# Designing a helical minibinder against ribosomal silencing factor RsfS

How can a small helical protein cover an oily surface while accommodating the charges around it? That is the problem at this site on RsfS, the ribosomal silencing factor from Alphaproteobacteria, where aromatic and aliphatic side chains on strands, loops and a helix lie among acidic and basic ones. All structures and binding effects here are inferred by computation rather than measured.

Target sequence: MSVKNKTSSTRGAFLKVICKVLDDNKAIDVTVIDLVDKTSFSDHMIVASGTSQRHLLALGDYVQKTAHKLGHTYVRIEGKENGADWILVDLGNLIVHLFRPETRQLYDLENMWSTPLLVARRG

Starting binder, 67 residues: PSLEEARERYLRAQERVREQRERARRERDEEESERLWKELMGLYRELFAEGLALRRAMREEERRRRQ

A model of the two together, with the target as the first chain:
């Protein structure tokens, strides 16, 4: 993995823009989870809530459009079907989870990586 | 399950997500890529379930220590 100015500051700027588009479109409780050194599959996760199935779908579309505008050509959206109470937007090193509030509370992802035992240090 | 067993299952679920994401990102065939990405939702669901189970095991272990 090479160290580039673009890589480090671009990831921070990308995170901020994605958080802003979610906030501007009335996503609730937009939270960034730092996964570096905590998991093996991604660097950051954003968790946010929407008020309805339609709102979740719109938030996912906004994230996708924003990522494309920023030159991020690989964007994957899943969970749009069958009463969407959970939308996954996979942007590679950033994963966005959009939940209805009750589903978000059920999974409690913010706390999944914050406890000492879940940080996967030395078990 | 014991706390250690719950932790190991959780870590395996993380690795399954990592592997599936890598496979899906590398896949060149559109139909196969689509299938791999759809399966990933199930793997995330399993990961989240193992995370909840791990936190339950942690609370149970803490309870035992208070006796």
């Amino acid at each position: 993995m090479s160290v580039k100015n673009k890589t480090s500051s671009t990831r921070g700027a990308f995170l901020k823009v994605i958080c802003k588009v979610l906030d501007d479109n009335k996503a609730i409780d937009v939270t960034v989870i730092d996964l570096v050194d905590k998991t093996s599959f991604s660097d950051h996760m954003i968790v946010a809530s929407g008020t309805s199935q339609r709102h979740l779908l719109a938030l996912g579309d906004y994230v996708q459009k924003t990522a494309h505008k920023l030159g991020h050509t690989y964007v994957r959206i899943e969970g749009k079907e069958n009463g969407a109470d959970w939308i996954l937007v996979d942007l590679g090193n950033l994963i966005v989870h959009l939940f209805r509030p009750e589903t978000r509370q059920l999974y409690d992802l913010e706390n999944m990586w914050s406890t000492p035992l879940l940080v996967a240090r030395r078990g | 399950p014991s706390l250690e067993e719950a932790r190991e299952r959780y870590l395996r679920a993380q690795e399954r997500v990592r592997e599936q994401r890598e496979r899906a990102r590398r896949e060149r065939d559109e139909e196969e890529s689509e299938r791999l990405w759809k399966e990933l939702m199930g793997l995330y669901r399993e990961l989240f379930a193992e995370g909840l189970a791990l936190r339950r095991a942690m609370r149970e272990e803490e309870r035992r220590r208070r006796q």

The binder meets the target with two helices. The first lies across the loop carrying target Phe41, while the second runs over target Leu88 and Trp86 toward Tyr107 and Met112. Every replacement is in the binder, and each variant is made from, and compared with, the best design so far.

## 1. Positions 7, 11 and 48

Changing Arg7 to Lys, Leu11 to Arg and Phe48 to Gln is predicted to impair binding, so the starting design stays. No reliable bound structure emerges. Binder positions 7 and 11 are peripheral, whereas Phe48 sits among target Trp86, His97, Tyr107, Leu109 and Met112. A polar amide in that largely nonpolar hollow is the likeliest cause, though it is not tested alone.

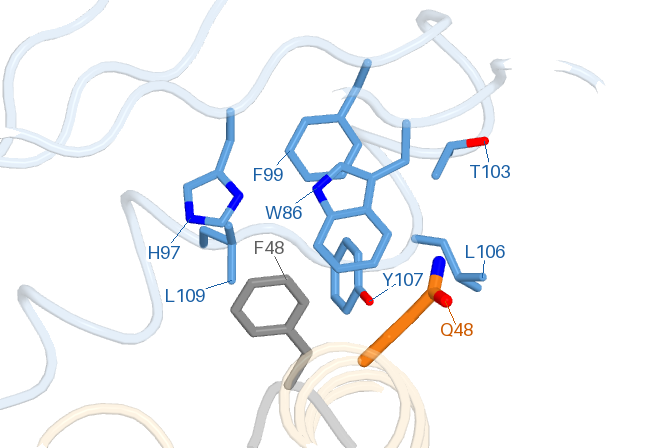
Phe48 to Gln near target Trp86, His97 and Tyr107, with the old side chain gray, the new one orange and target residues blue. Only one of the repeated predictions is pictured each time, with dashes for its possible hydrogen bonds; some don't hold up in repeat predictions, and the text doesn't count them.

## 2. Positions 21 and 41

With Arg21 to Val and Met41 to Trp, predicted affinity is lower, and the variant is dropped. Its placement is uncertain. Valine cannot reproduce binder Arg21's salt bridge to target Asp90 or its hydrogen bonds to the backbone of target Phe41 and Gly92. Tryptophan may also be too bulky where methionine lies against target Glu78, Trp86 and Leu88.

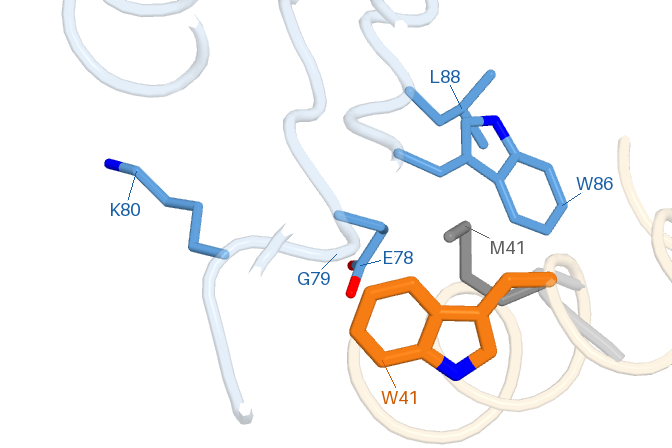
Met41 to Trp, laid onto the earlier design's pose, beside target Glu78, Trp86 and Leu88.

## 3. Positions 41 and 44

The pairing of Met41 to Arg with Tyr44 to Phe is predicted to be advantageous and becomes the best design so far. Arginine keeps methionine's packing, reaches target Gly79 and hydrogen-bonds to the backbone of target Trp86. Phenylalanine retains tyrosine's contacts with target Trp86, Leu88 and His97, adding Phe41 and Ile95. Plausibly, the charge suits the acidic rim and the plain ring suits the nonpolar center, but their contributions are not separated here.

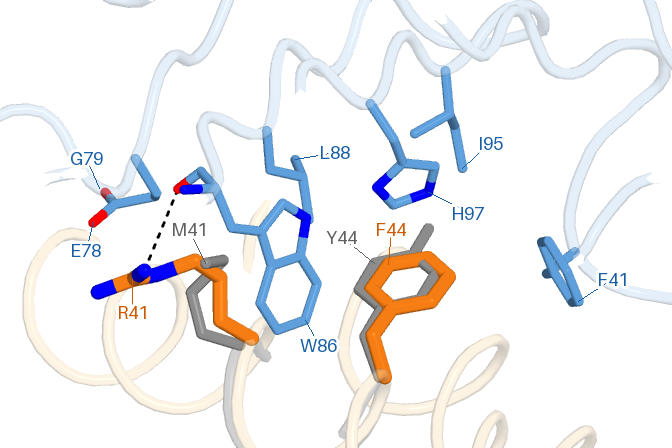
Tyr44 to Phe and Met41 to Arg among target Phe41, Glu78, Trp86, Leu88 and Ile95.

## 4. Positions 21 and 48

Arg21 to Asn together with Phe48 to Ile is predicted to be severely damaging and is not kept. The complex cannot be modelled with confidence. Asparagine is uncharged and probably too short to reach target Asp90, while isoleucine offers no flat ring to target Trp86 and Tyr107. Either could be responsible.

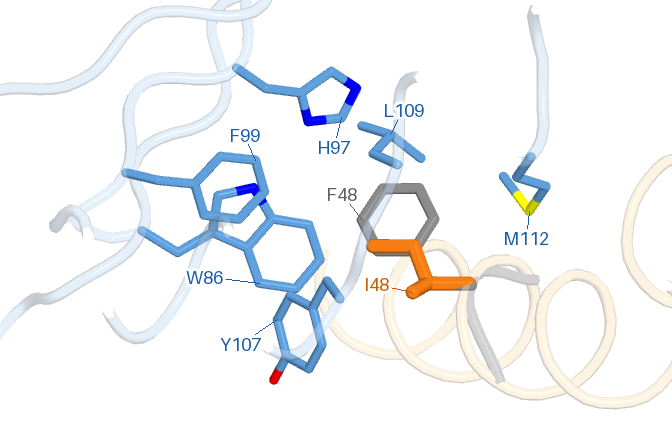
Phe48 to Ile near target Trp86, Tyr107, Leu109 and Met112.

## 5. Positions 44, 48 and 55

Predicted affinity is lower for Phe44 to Tyr, Phe48 to Tyr and Arg55 to His, so variant 3 stands. Binder Tyr44 keeps the same neighbors, and Tyr48 gains a hydrogen bond to target His97 but leaves Trp86. Binder His55 touches target Asn111, giving up arginine's salt bridge to Asp108 and packing on Met112. The new hydrogen bond may not repay the lost charge pair and the cost of burying hydroxyls.

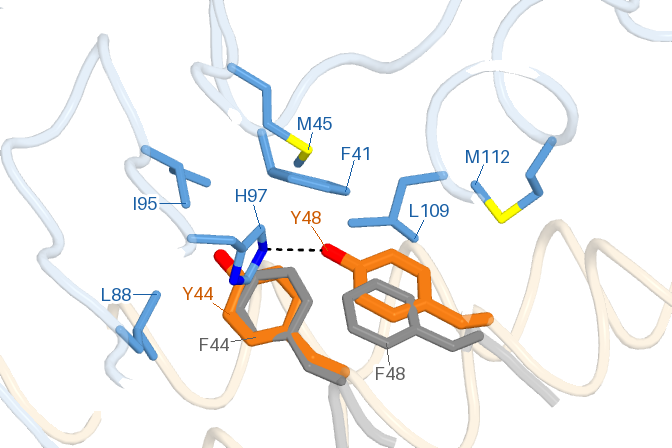
Phe48 to Tyr and Phe44 to Tyr near target Phe41, Leu88, His97 and Leu109.

## 6. Positions 14 and 44

Replacing Gln14 with Lys and Phe44 with Leu is predicted to impair binding greatly, and both are discarded. No dependable pose is found. Leucine probably cannot span the patch from target Phe41 to Trp86 as the ring does. Lysine may also disturb glutamine's hydrogen bond to the backbone of target Ser40.

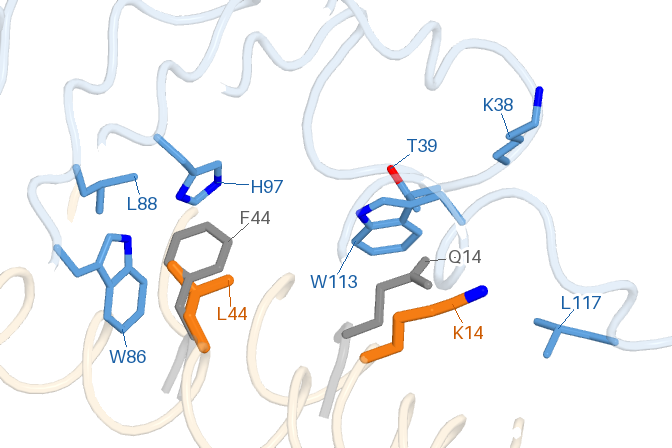
Phe44 to Leu and Gln14 to Lys with target Lys38, Thr39, Trp86, Leu88 and His97.

## 7. Positions 14, 47 and 52

Gln14 to Arg, Leu47 to Phe and Leu52 to Asn are together predicted to improve binding, and all are carried forward. Binder Arg14 trades glutamine's contacts with target Thr39 and Ser40 for a salt bridge to Asp37. Binder Phe47 keeps target Phe41 and extends to Met45. Binder Asn52 swaps packing on target Tyr107 for a hydrogen bond to its backbone and contact with Asp108. Each seems suited to its surroundings, though none can be credited individually.

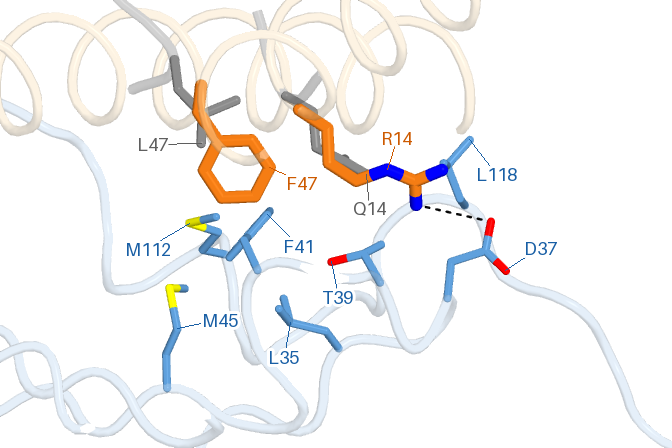
Gln14 to Arg and Leu47 to Phe near target Asp37, Phe41 and Met45.

## 8. Positions 18 and 45

Predicted affinity is much lower after Arg18 to Gln and Arg45 to Glu, leaving variant 7 in place. Glutamine hydrogen-bonds to target Asp43 but no longer rests on Phe41. Glutamate still touches target Tyr107, yet loses the hydrogen bond to it and the packing on Trp86. Both arginines appear useful for covering aromatic rings, and removing positive charge from a face that meets several target carboxylates may add to the cost.

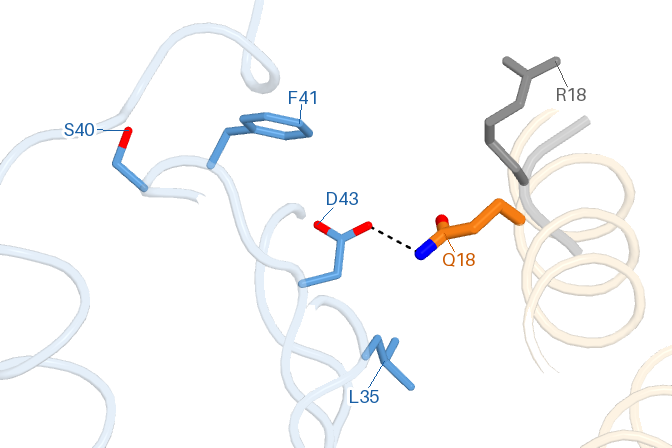
Arg18 to Gln beside target Ser40, Phe41 and Asp43.

## 9. Position 38

On its own, Lys38 to Arg is predicted to be advantageous, giving a new best design so far. Either side chain only grazes target Glu78, so direct contacts do not explain the gain. Farther away, binder Arg14 picks up a hydrogen bond to target Thr39.

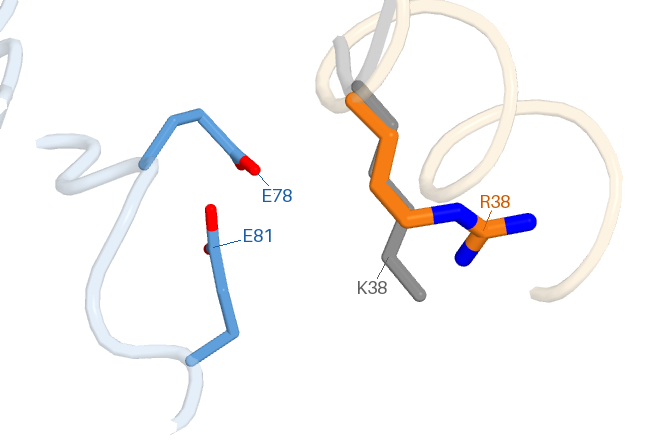
Lys38 to Arg near target Glu78 and Glu81.

## 10. Position 44

Phe44 to Tyr, made alone, is predicted to be strongly damaging, and phenylalanine stays. The ring still meets target Trp86, Leu88 and His97 but loses Phe41 and Ile95, while binder Arg14 rearranges on its loop. This isolates the hydroxyl as the liability. Tyrosine does reach those residues in variant 5, so the underlying cost may be burying a polar group rather than any particular lost contact.

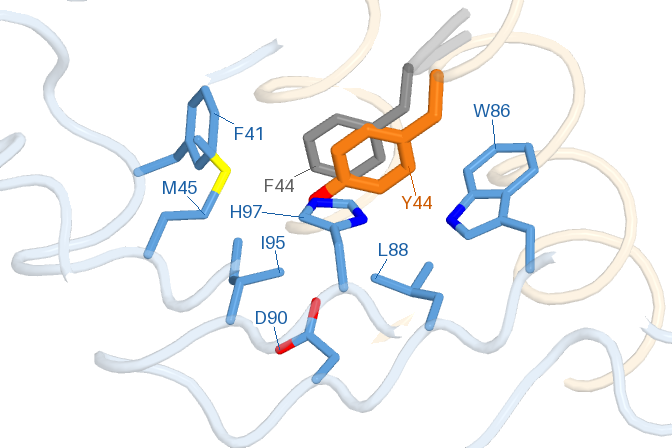
Phe44 to Tyr among target Phe41, Trp86, Leu88, Ile95 and His97.

## 11. Position 41

Shortening Arg41 to Ala is predicted to impair binding severely, so variant 9 remains the reference. The model no longer settles on a convincing complex. In variant 9, this arginine lies along target Glu78, Gly79, Trp86 and Leu88, hydrogen-bonds to the Trp86 backbone and forms a salt bridge with Glu81. A methyl group can supply little of this, which marks the arginine as a likely anchor.

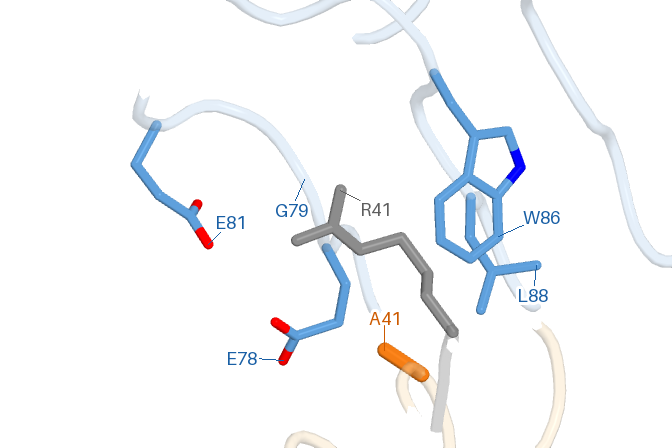
Arg41 to Ala near target Glu78, Glu81, Trp86 and Leu88.

## 12. Positions 21, 37 and 47

For Arg21 to Leu, Trp37 to Phe and Phe47 to Leu, predicted affinity is far lower, and none is retained. The binder shifts on the target. Leu21 packs against target Phe41 and Ile95 but makes none of arginine's polar bonds. Binder Phe37 keeps target Arg76 and Asp90 while losing Tyr74 and Glu78. Binder Leu47 exchanges target Phe41, Met45 and Trp113 for Met112. Several weakened footholds could together explain the movement.

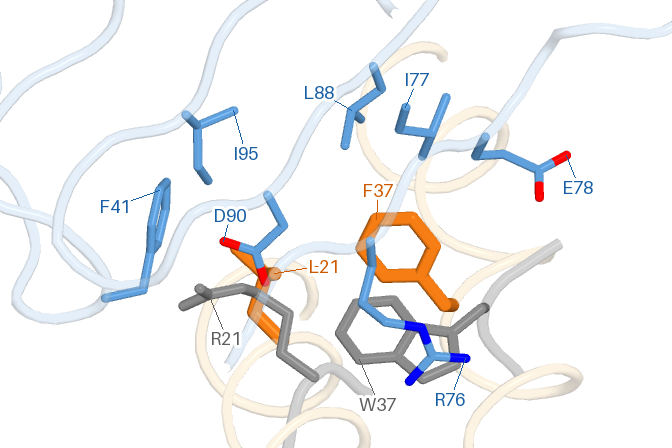
Trp37 to Phe and Arg21 to Leu near target Phe41, Arg76, Asp90 and Ile95.

## 13. Position 40

Leu40 to Ile is predicted to be damaging, and leucine is kept. The side chain moves from target Leu88 to Glu78, trading a nonpolar partner for a charged one. Isoleucine branches closer to the backbone, which may point its bulk away from the hydrophobic patch and also suits a helix less well.

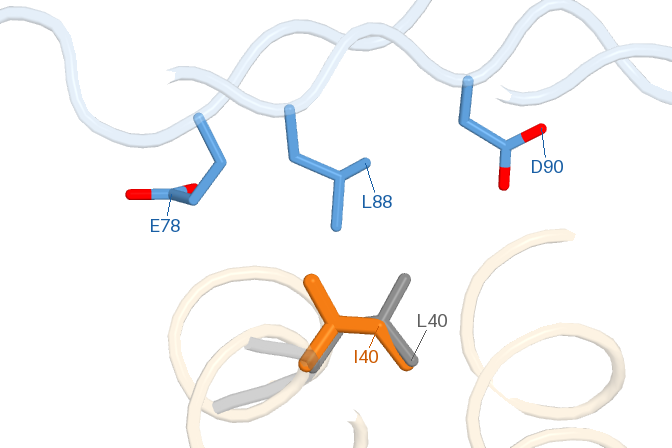
Leu40 to Ile beside target Glu78, Leu88 and Asp90.

## 14. Positions 38, 45 and 47

A variant combining Arg38 to Gln, Arg45 to Lys and Phe47 to Gln has much lower predicted affinity and is set aside. Lysine preserves the contacts with target Trp86 and Tyr107, but neither glutamine engages the target consistently, and the binding position changes. Losing the ring against target Phe41, Met45 and Trp113 is the clearest suspect, although variant 9 shows that binder position 38 can matter too.

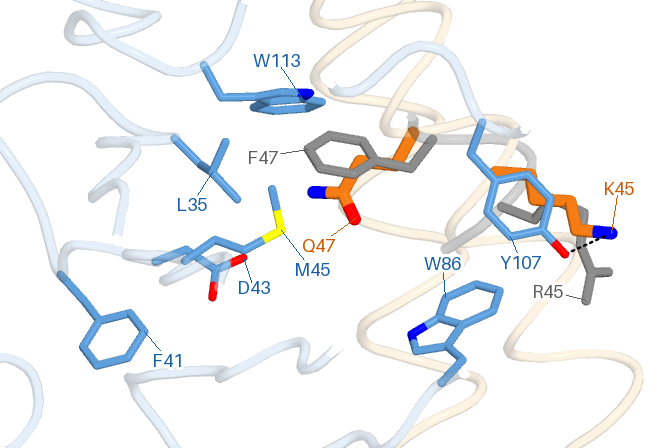
Arg45 to Lys and Phe47 to Gln near target Phe41, Met45, Trp86, Tyr107 and Trp113.

## 15. Positions 41 and 52

Arg41 to Met with Asn52 to Lys is predicted to impair binding, so variant 9 still stands. Methionine covers target Glu78, Trp86 and Leu88 but lacks the Glu81 salt bridge and the backbone hydrogen bond. Lysine bonds to the backbone of target Leu106, abandoning asparagine's hydrogen bonds to Tyr107 and Trp113. The penalty is milder than with alanine at binder position 41, suggesting that packing supplies part of arginine's value.

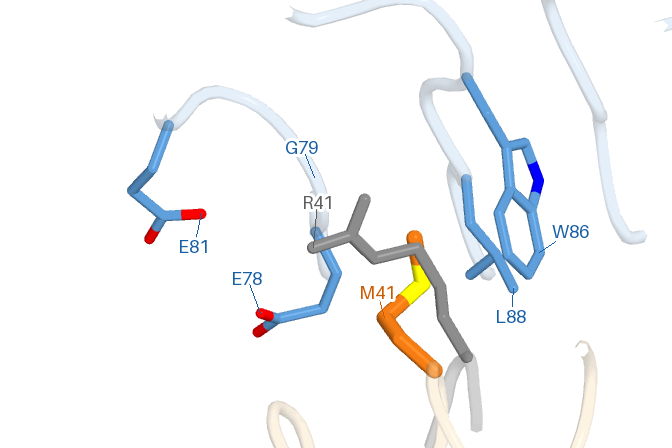
Arg41 to Met near target Glu78, Glu81, Trp86 and Leu88.

## 16. Positions 11 and 21

Leu11 to Asn plus Arg21 to Leu is predicted to be highly damaging and goes no further. The binder is displaced, with Leu21 touching only target Phe41. Since binder Leu11 has little target contact to lose, the probable cause is the loss of arginine's bonds to target Asp90 and the nearby backbone.

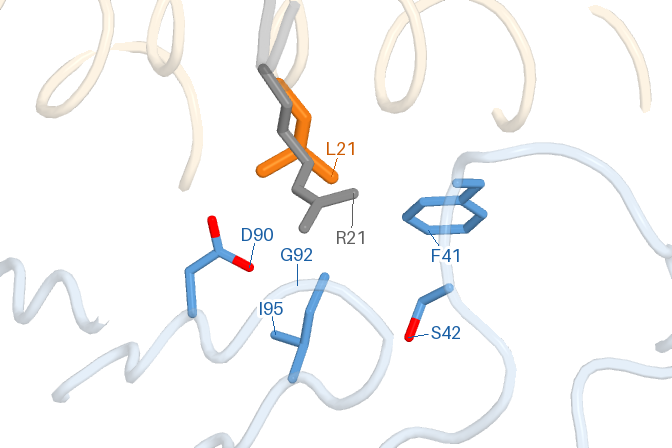
Arg21 to Leu near target Phe41, Asp90, Gly92 and Ile95.

## 17. Positions 54 and 59

Predicted affinity is higher with Leu54 to Tyr and Arg59 to Glu, and this becomes the best design so far. Glutamate hydrogen-bonds to target Thr115, whereas arginine only brushes Met112. Tyrosine finds no lasting target partner, so the new bond is the more visible explanation, though it is not isolated. Binder Arg14 moves from target Asp37 to the backbone of target Lys38, suggesting that its salt bridge is dispensable.

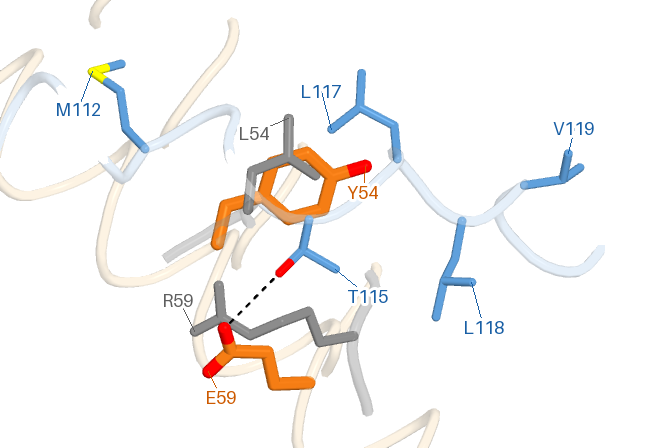
Arg59 to Glu and Leu54 to Tyr near target Met112, Thr115 and Val119.

## 18. Positions 14, 44 and 62

Together, Arg14 to Leu, Phe44 to Gln and Glu62 to His are predicted to impair binding sharply, and the variant is rejected. It yields no trustworthy bound arrangement. Glutamine puts an amide at the nonpolar center, and leucine cannot hydrogen-bond to the backbone of target Lys38. Binder Glu62 scarcely reaches the target, so it probably matters least.

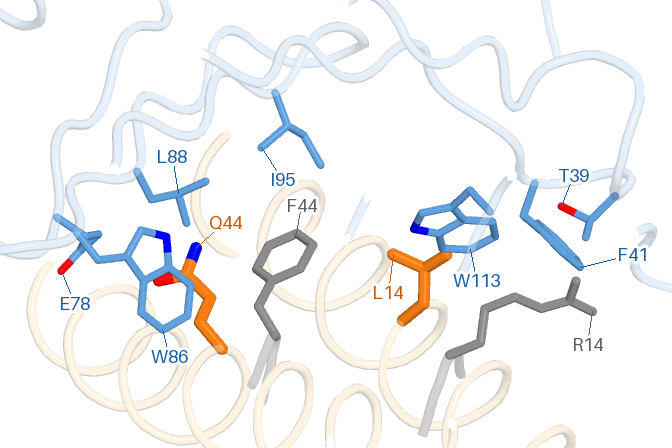
Phe44 to Gln and Arg14 to Leu with target Thr39, Phe41, Trp86, Leu88 and Ile95.

## The resulting design

Variant 17 is the best overall, with a confidently modelled interface and much higher predicted affinity than the start. It carries Gln14 to Arg, Lys38 to Arg, Met41 to Arg, Tyr44 to Phe, Leu47 to Phe, Leu52 to Asn, Leu54 to Tyr and Arg59 to Glu.

Final sequence: PSLEEARERYLRARERVREQRERARRERDEEESERLWRELRGLFREFFAEGNAYRRAMEEEERRRRQ

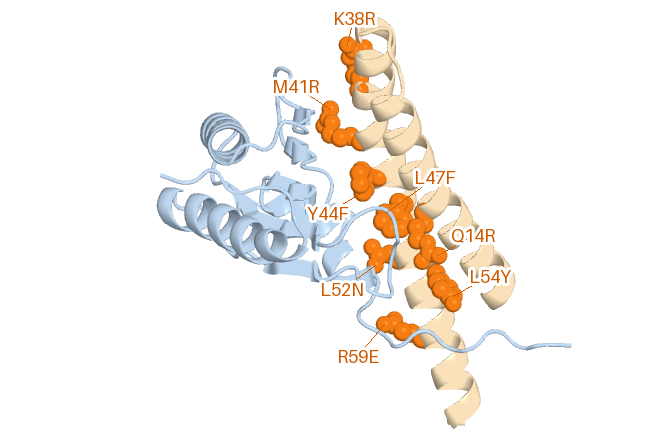
The final complex, with the target pale blue, the binder pale orange and side chains that differ from the start as orange spheres.

## What this target wants from a binder

The predictions favor a core of phenylalanines at binder positions 44, 47 and 48, covering target Phe41, Trp86, Leu88, Ile95, Tyr107 and Met112. Binder Leu40 and Trp37 extend this cover toward target Leu88 and Arg76.

Around the core, they favor long, basic side chains that both pack and make polar bonds. Binder Arg41 pairs with target Glu81, Arg21 with target Asp90, and Arg55 with target Asp108. Binder Arg14, Arg18 and Arg45 lie over target aromatic rings, and Arg38 helps for unclear reasons. At the far end, binder Asn52 and Glu59 offer hydrogen bonds to the target's Tyr107 backbone and Thr115.

The single replacements argue against a hydroxyl at binder position 44, alanine at 41 and isoleucine at 40. Less directly, the combined variants disfavor smaller or polar side chains in the aromatic core, short uncharged ones at 21 and an acid at 45.